Editing a nanobody against YaaA

An asparagine in a loop of the target sat at the heart of this site, with polar and charged loop residues around it and a hydrophobic patch alongside. The target was the peroxide stress protein YaaA from Acinetobacter baumannii, possibly just one domain of it, and the binder was a nanobody. Nothing was measured: the structures were models, and every effect on binding came from a computed score of the interface.

Target sequence: YSSNMYGDEIYLCNKADEYYKSVNEKKIKAEIVKPVFLDQKNGKYKVISFYAKKARGLMARFIIENQLNKAEDIKAFNTEGYYFDADNSSAKELVFKRDEQ

Starting nanobody: QVQLVESGGGLVQAGGSLRLSCAASRSMSSIYRIGWYRQAPGKQRELVADIDDSRETYYADSVKGRFTIARDNAKNTAYLQMNSLKPEDTAVYYCNAMRRGDYYEFLWGQGTQVTVSS

A model of the two together, with the target as the first chain:
Amino acid sequence: YSSNMYGDEIYLCNKADEYYKSVNEKKIKAEIVKPVFLDQKNGKYKVISFYAKKARGLMARFIIENQLNKAEDIKAFNTEGYYFDADNSSAKELVFKRDEQ
Amino acid sequence: QVQLVESGGGLVQAGGSLRLSCAASRSMSSIYRIGWYRQAPGKQRELVADIDDSRETYYADSVKGRFTIARDNAKNTAYLQMNSLKPEDTAVYYCNAMRRGDYYEFLWGQGTQVTVSS
């Protein structure tokens, strides 16, 4: 797979560009984005380490199972009640929120 | 409790300039990212520019080379210098900020109208 999650960052790579273009001495570029997973507690959003670690694993599976290679596709992640917050995300930092049950 | 205050909007002729300011109310301790969004009638809100606490910037393609964002960390403010304004820049401009602390806090202003006449 050309795209995957390494630590808390996502490396978005076209696998054709990575493997086939290296023979032509072209540099392979990866777009790096960081998903941030926020859980609501007492009406406020925070990183809760245990849930964020699980969410990163779910994101990694989402990327691999769907062979994702673009940041726009990452924004569709909605596993286990997380949703993308476009208004509070940047080009490099993708914010996902989960509300209290 | 904590609010963002925009200023600097108004009416300007095409080709003109405006400078928008966005300041957090008192007691802001840290702002990681602050930026500008705009929304024209009948359109979705779009990110125009932002700047983080390392002064790394982002600009939408439609404003690159014409708009410049800057930040004064001591005052927790951002400024948007808008040059070479076009009628398509007409919109309500909203300031947005993200604070980091024990909780993430997202702050929005009420908006300031920018109108560019031909």

Numbering ran sequentially along each chain, without an antibody scheme. That asparagine was the target's N88, approached by both CDR1 and CDR3. Each mutant was built on, and compared with, the best design so far, called the template. Edited positions were always the nanobody's.

1. We began with S54T in CDR2, where the serine had no steady contact, and N96H in CDR3, where the asparagine hydrogen-bonded to the target's N88. The predicted effect was neutral, and the template stayed. H96 kept the bond and also packed against N88, while T54 remained free of the target. Histidine, which can donate or accept a hydrogen bond, apparently did the asparagine's job.

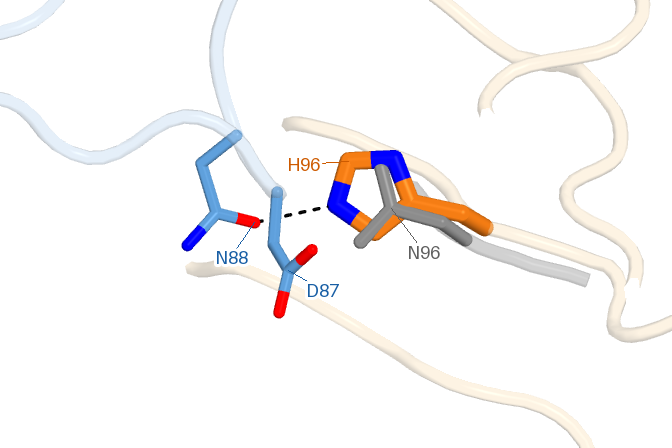
N96H near the target's D87 and N88, with the old side chain gray, the new one orange and target residues blue. Throughout, dashed lines are the polar contacts of just the one model drawn; the text goes by what most predictions agree on, which may be fewer bonds.

2. Next came R33D in CDR1 and Y58Q in CDR2. The arginine had bonded to the backbone of the target's N88 and leaned on S90, and the tyrosine had rested on A91. This mutant was inferior by the score, with no reliable pose. Aspartate is short and cannot donate that hydrogen bond, a plausible cause, though Y58Q may have contributed.

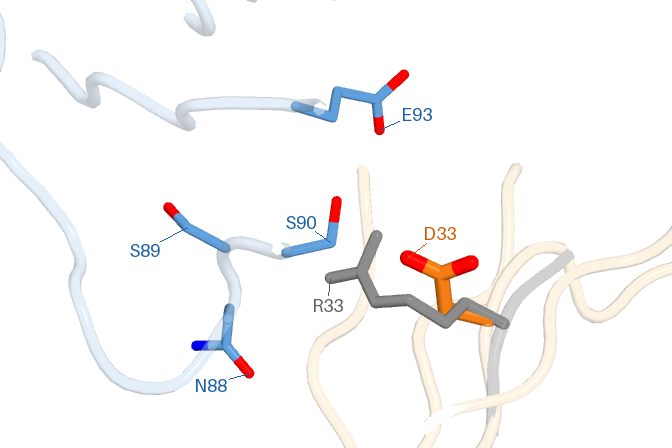
R33D, overlaid on the template's pose, with the target's N88, S89, S90 and E93.

3. Y32K in CDR1 and Y58M replaced tyrosines lying against the target's E93 and A91, respectively. The predicted effect was negative, and the model could not place the nanobody with confidence. Lysine might have paired with E93, but any such benefit apparently failed to offset trading both rings for flexible chains.

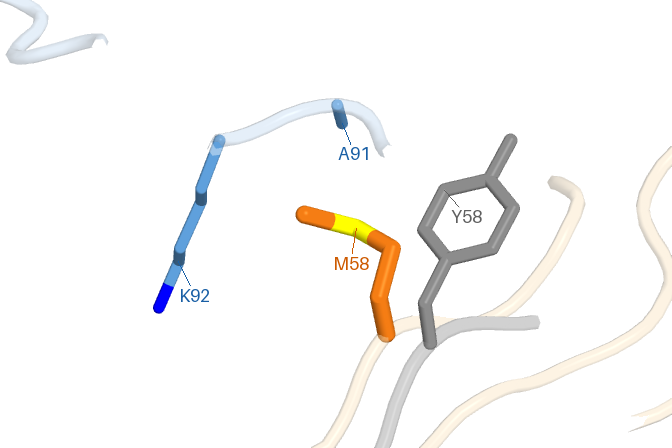
Y58M beside the target's A91 and K92.

4. D50Y enlarged a CDR2 residue that only grazed the target's S90, while Y103Q removed a CDR3 ring that lay against K44 and K46. By the score, the pair was inferior. No dependable pose emerged. A tyrosine at 50 may have crowded the target loop, or glutamine may have offered the lysines' long stems too little surface.

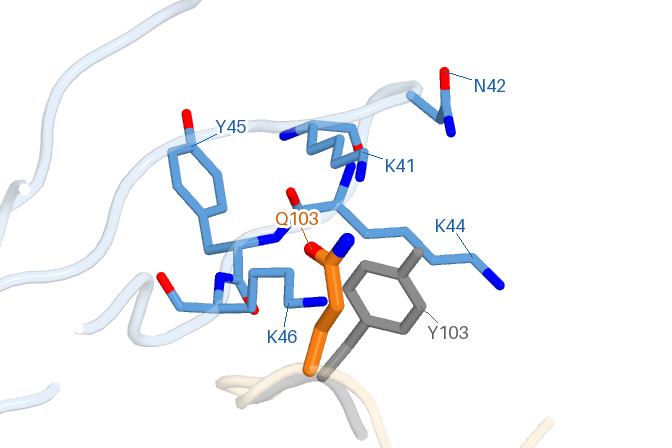
Y103Q, overlaid on the template's pose, with the target's K41, N42, K44, Y45 and K46.

5. E56R reversed a CDR2 charge that formed a salt bridge with the target's K92, and Y103I again changed the ring beside K44 and K46. The predicted effect was negative, and the docking became uncertain. An arginine facing a lysine would be expected to repel it, although the isoleucine could also have cost something.

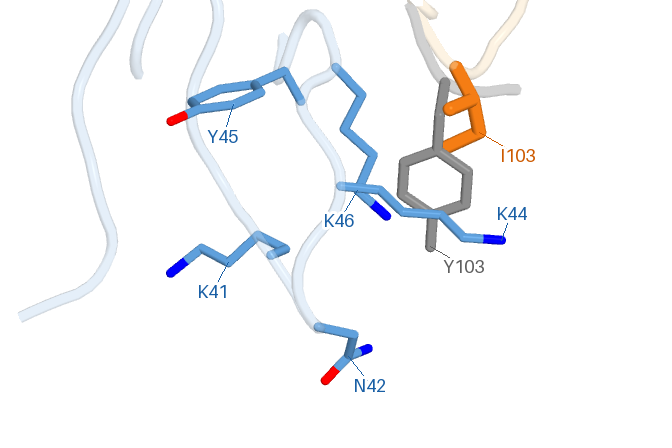
Y103I among the target's K41, N42, K44, Y45 and K46.

6. R33T and D50Y both faced the target's S90, which the arginine packed against while bonding to the N88 backbone, and which the aspartate merely brushed. The mutant proved inferior by the score and had no trustworthy placement. Threonine probably lacked arginine's reach, and the tyrosine may have lacked room.

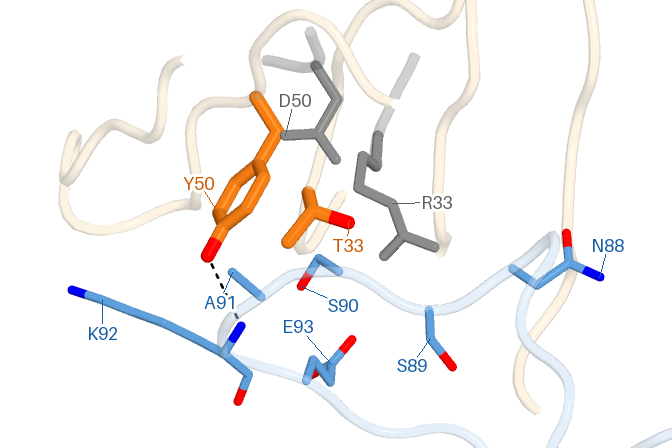
D50Y and R33T along the target's N88 to E93.

7. This mutant combined E56Q, Y103F and, also in CDR3, F106L. The old residues had met the target's K92, its K44 and K46, and its L38 and N88, respectively. The predicted effect was negative, leaving the pose in doubt. Each edit was chemically mild, but losing a charge, a hydroxyl and a ring together may have added up.

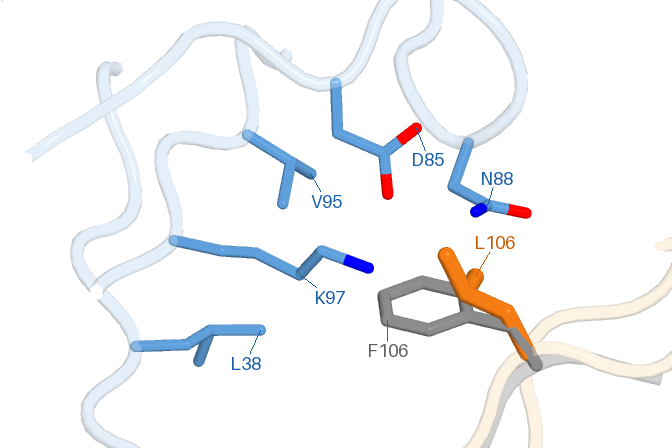
F106L, overlaid on the template's pose, with the target's L38, D85, N88, V95 and K97.

8. R33Y and N96S changed the residues that bonded to the target's N88, and Y103D replaced the ring on K44 and K46. The score rated this combination inferior, and no convincing complex formed in the model. Serine is shorter than asparagine and tyrosine stiffer than arginine, so the hold on N88 may have slipped from both sides.

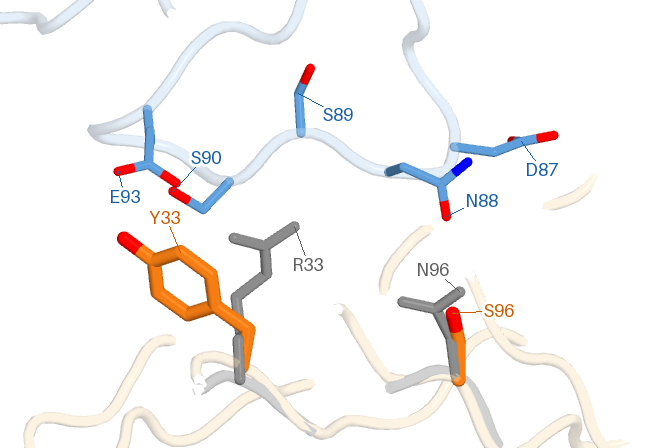
R33Y and N96S, overlaid on the template's pose, with the target's D87 to S90 and E93.

9. M28I in CDR1 and R99I in CDR3 altered residues with no steady target contact, and Y103D again replaced the tyrosine on the target's lysines. Here too the predicted effect was negative and the pose unresolved. Perhaps a complementary charge could not substitute for the ring's packing, though the isoleucines could also have reshaped their loops.

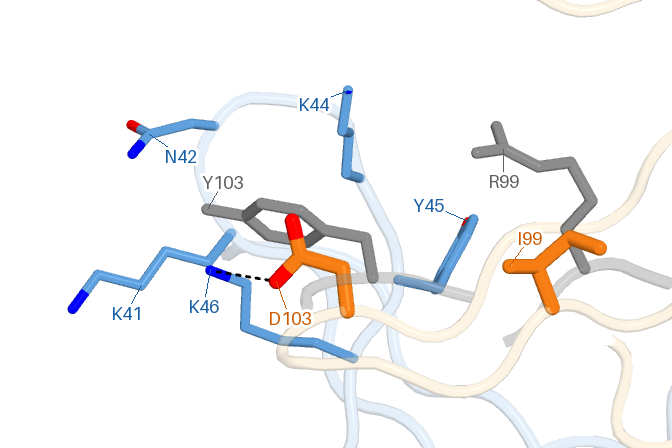
Y103D and R99I, with the target's K41, N42, K44, Y45 and K46.

10. Y32W enlarged the ring against the target's E93, and F106Y added a hydroxyl to the ring on L38 and N88. The result was inferior by the score, without a credible pose. Simply staying aromatic was not enough, possibly because one of these positions had little room to spare.

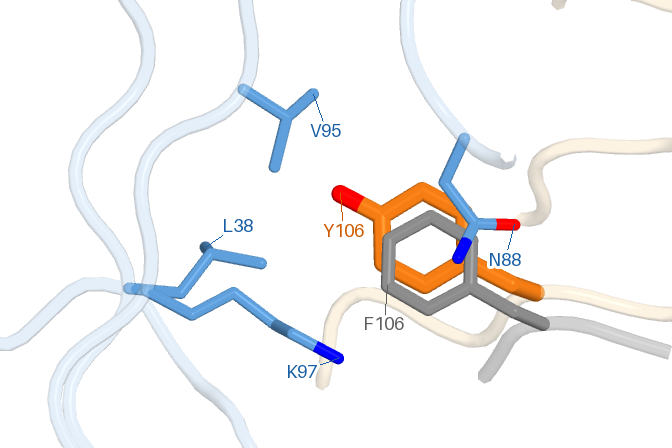
F106Y near the target's L38, N88, V95 and K97.

11. Y58L and F106L put leucines in place of rings on the target's A91 and on L38 and N88. With them came R100H, at a CDR3 arginine salt-bridged to E93. The predicted effect was negative, and the model settled on no clear arrangement. Leucine may have covered L38 less well, but the edits could not be separated.

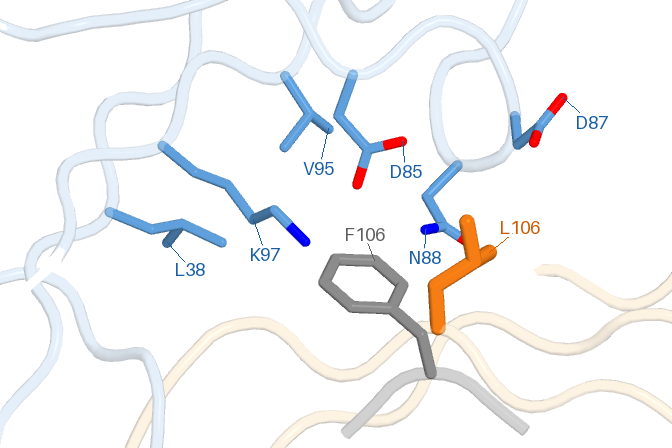
F106L, overlaid on the template's pose, with the target's L38, D85, D87, N88, V95 and K97.

12. R100E reversed the charge paired with the target's E93, and D102N neutralized a CDR3 aspartate at the fringe of K46. This mutant was inferior by the score and could not be docked reliably. A glutamate facing E93 would be expected to repel it, and any attraction to K46 would have faded too.

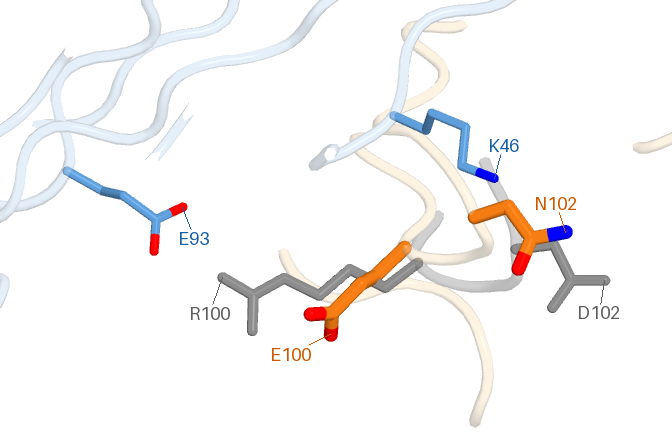
R100E and D102N, overlaid on the template's pose, with the target's K46 and E93.

13. R33K and R100M changed the arginines that met the target's N88 and S90, and its E93. Y104F trimmed a CDR3 tyrosine that nestled among V36, L38 and V47, its backbone bonded to that of Y45. The predicted effect was negative, with an ill-defined pose. Phenylalanine could in principle keep those contacts, so lysine's smaller bonding group was one suspect among several.

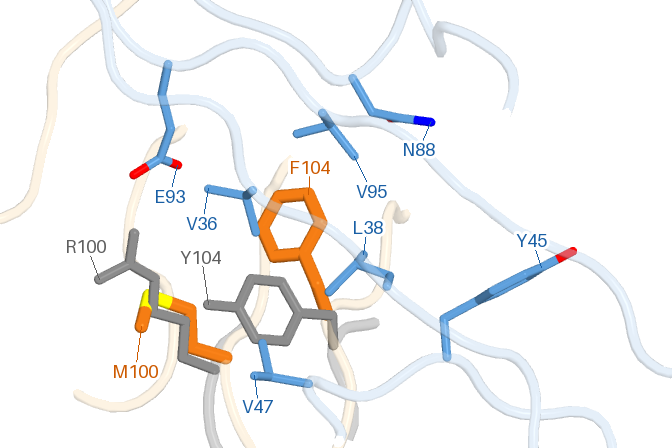
Y104F and R100M, overlaid on the template's pose, with the target's V36, L38, Y45, V47, N88, E93 and V95.

14. R100E and Y103Q were now paired, replacing the partners of the target's E93 and of K44 and K46. The score again judged the mutant inferior, and its placement was unreliable. Repulsion from E93 and lost ring packing were both plausible, but neither edit had been tried alone.

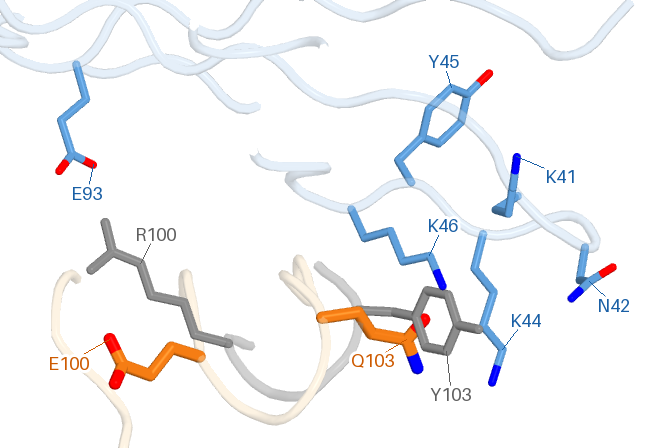
Y103Q and R100E, with the target's K41, N42, K44, Y45, K46 and E93.

15. Y104L and F106K replaced both rings that converged on the target's L38, the first also covering V36 and V47 and the second N88. Their predicted effect was negative, and no firm pose was found. A smaller side chain and a charged one probably made a poor cover for this hydrophobic patch.

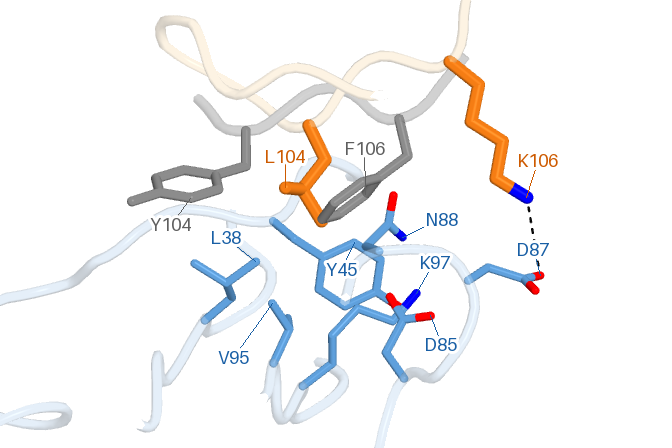
Y104L and F106K, with the target's L38, Y45, D85, D87, N88, V95 and K97.

16. Y32H and Y58G replaced the tyrosines on the target's E93 and A91, and S54T returned at its contact-free position. This mutant was far superior by the score and became the template, with all three edits carried forward. H32 hydrogen-bonded to E93, while G58 hardly reached A91. The nanobody's L47 now packed on A91, and its D50 met S90 and bonded to the A91 backbone. Meanwhile R100 lost its bridge to E93, and Y103 left K46. Removing the side chain at 58 may have let the target loop settle closer, as glutamine, methionine and leucine might not have allowed. Histidine may likewise have fitted E93 better than lysine or tryptophan, but no edit was isolated.

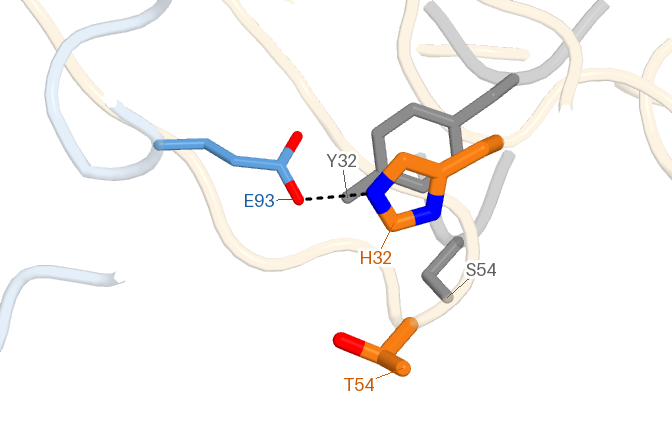
Y32H and S54T, with the target's E93.

17. On the new template, N96L replaced the hydrogen-bond partner of the target's N88, and F106L the ring on L38 and N88. The predicted effect was strongly negative, and confidence in the pose was lost. Leucine's side chain cannot hydrogen-bond, so N88 was probably left unsatisfied just as its aromatic neighbor disappeared.

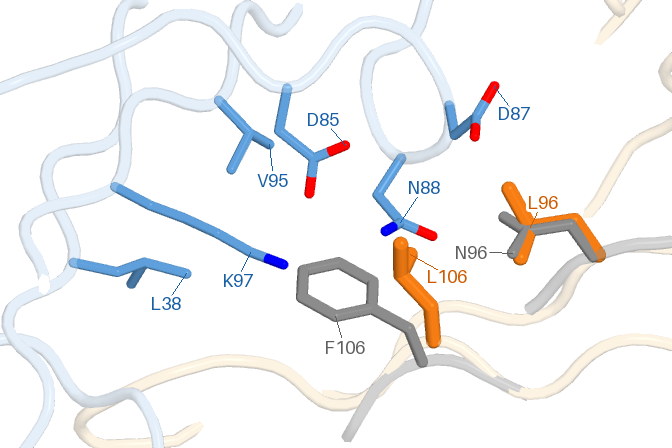
F106L and N96L, overlaid on the template's pose, with the target's L38, D85, D87, N88, V95 and K97.

18. N96H revisited the partner of the target's N88, and R100I replaced an arginine that now sat near the like charge of the target's K34. Superior by the score, this mutant became the template and passed on both edits. H96 kept the bond to N88, and I100 had no steady contact. The contacts that L47 and D50 had gained were lost. Relief of repulsion was a likely reason for the gain, since N96H had appeared in a neutral mutant, though on another template. Earlier edits at 100 had come with other changes, while the arginine still paired with E93.

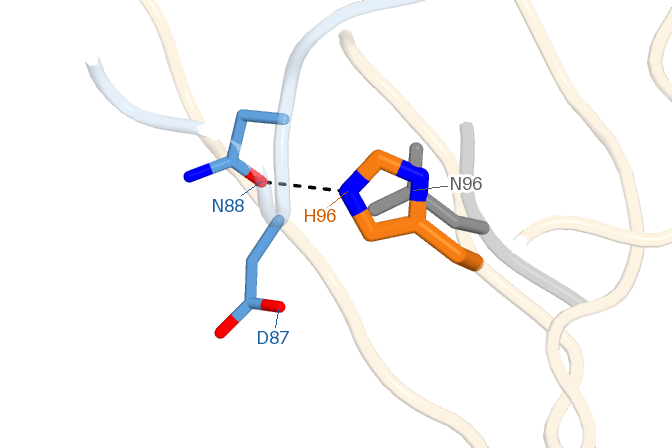
N96H beside the target's D87 and N88.

19. D102N, Y103F and F106W changed the CDR3 residues that skimmed the target's K46, lay on K44, and covered L38 and N88, respectively. The mutant was far inferior by the score, and the template stayed. Yet N102 still skimmed K46, F103 packed on both lysines, and W106 added Y45 to the old contacts. The contacts did not explain the drop, and touching more of the target was no guarantee of a better prediction.

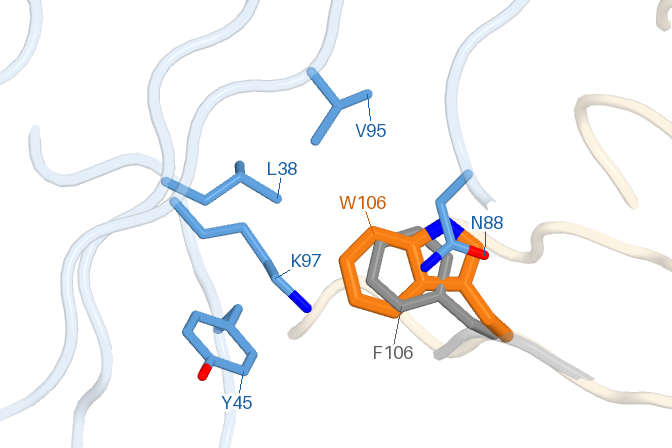
F106W with the target's L38, Y45, N88, V95 and K97.

The best design overall was mutant 18, carrying Y32H, S54T, Y58G, N96H and R100I. It was far superior to the start by the score, and its interface was predicted with moderate confidence.

Final nanobody: QVQLVESGGGLVQAGGSLRLSCAASRSMSSIHRIGWYRQAPGKQRELVADIDDTRETGYADSVKGRFTIARDNAKNTAYLQMNSLKPEDTAVYYCHAMRIGDYYEFLWGQGTQVTVSS

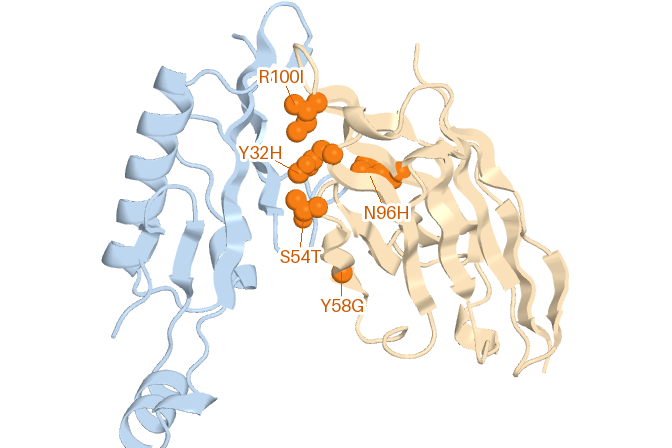
The final complex, with the target pale blue, the nanobody pale orange and the side chains that differ from the start as orange spheres.

So what did this target want? Because edits always came in groups, the predictions favored a pattern more than any single residue. Along the target's loop, they favored polar partners: histidine or asparagine at nanobody position 96 for N88, R33 for the N88 backbone and E93, histidine at 32 for E93, and E56 for K92. The framework helped in the final model, with Y37 bonding to the backbone of the target's D87 and S89, R45 pairing with D87, and L47 resting on S90.

On the strands, the predictions favored the original CDR3 rings: Y104 over the target's V36, L38 and V47 with its backbone bonded to Y45, F106 on L38 and N88, and Y103 against K44. The best design also had glycine at 58 and an uncharged residue at 100. The predictions argued against bulk at 50, reversed charges at 33 or 56, an acid at 100 and a nonpolar side chain at 96. They also disfavored every mutant that replaced one of those rings, even with another aromatic.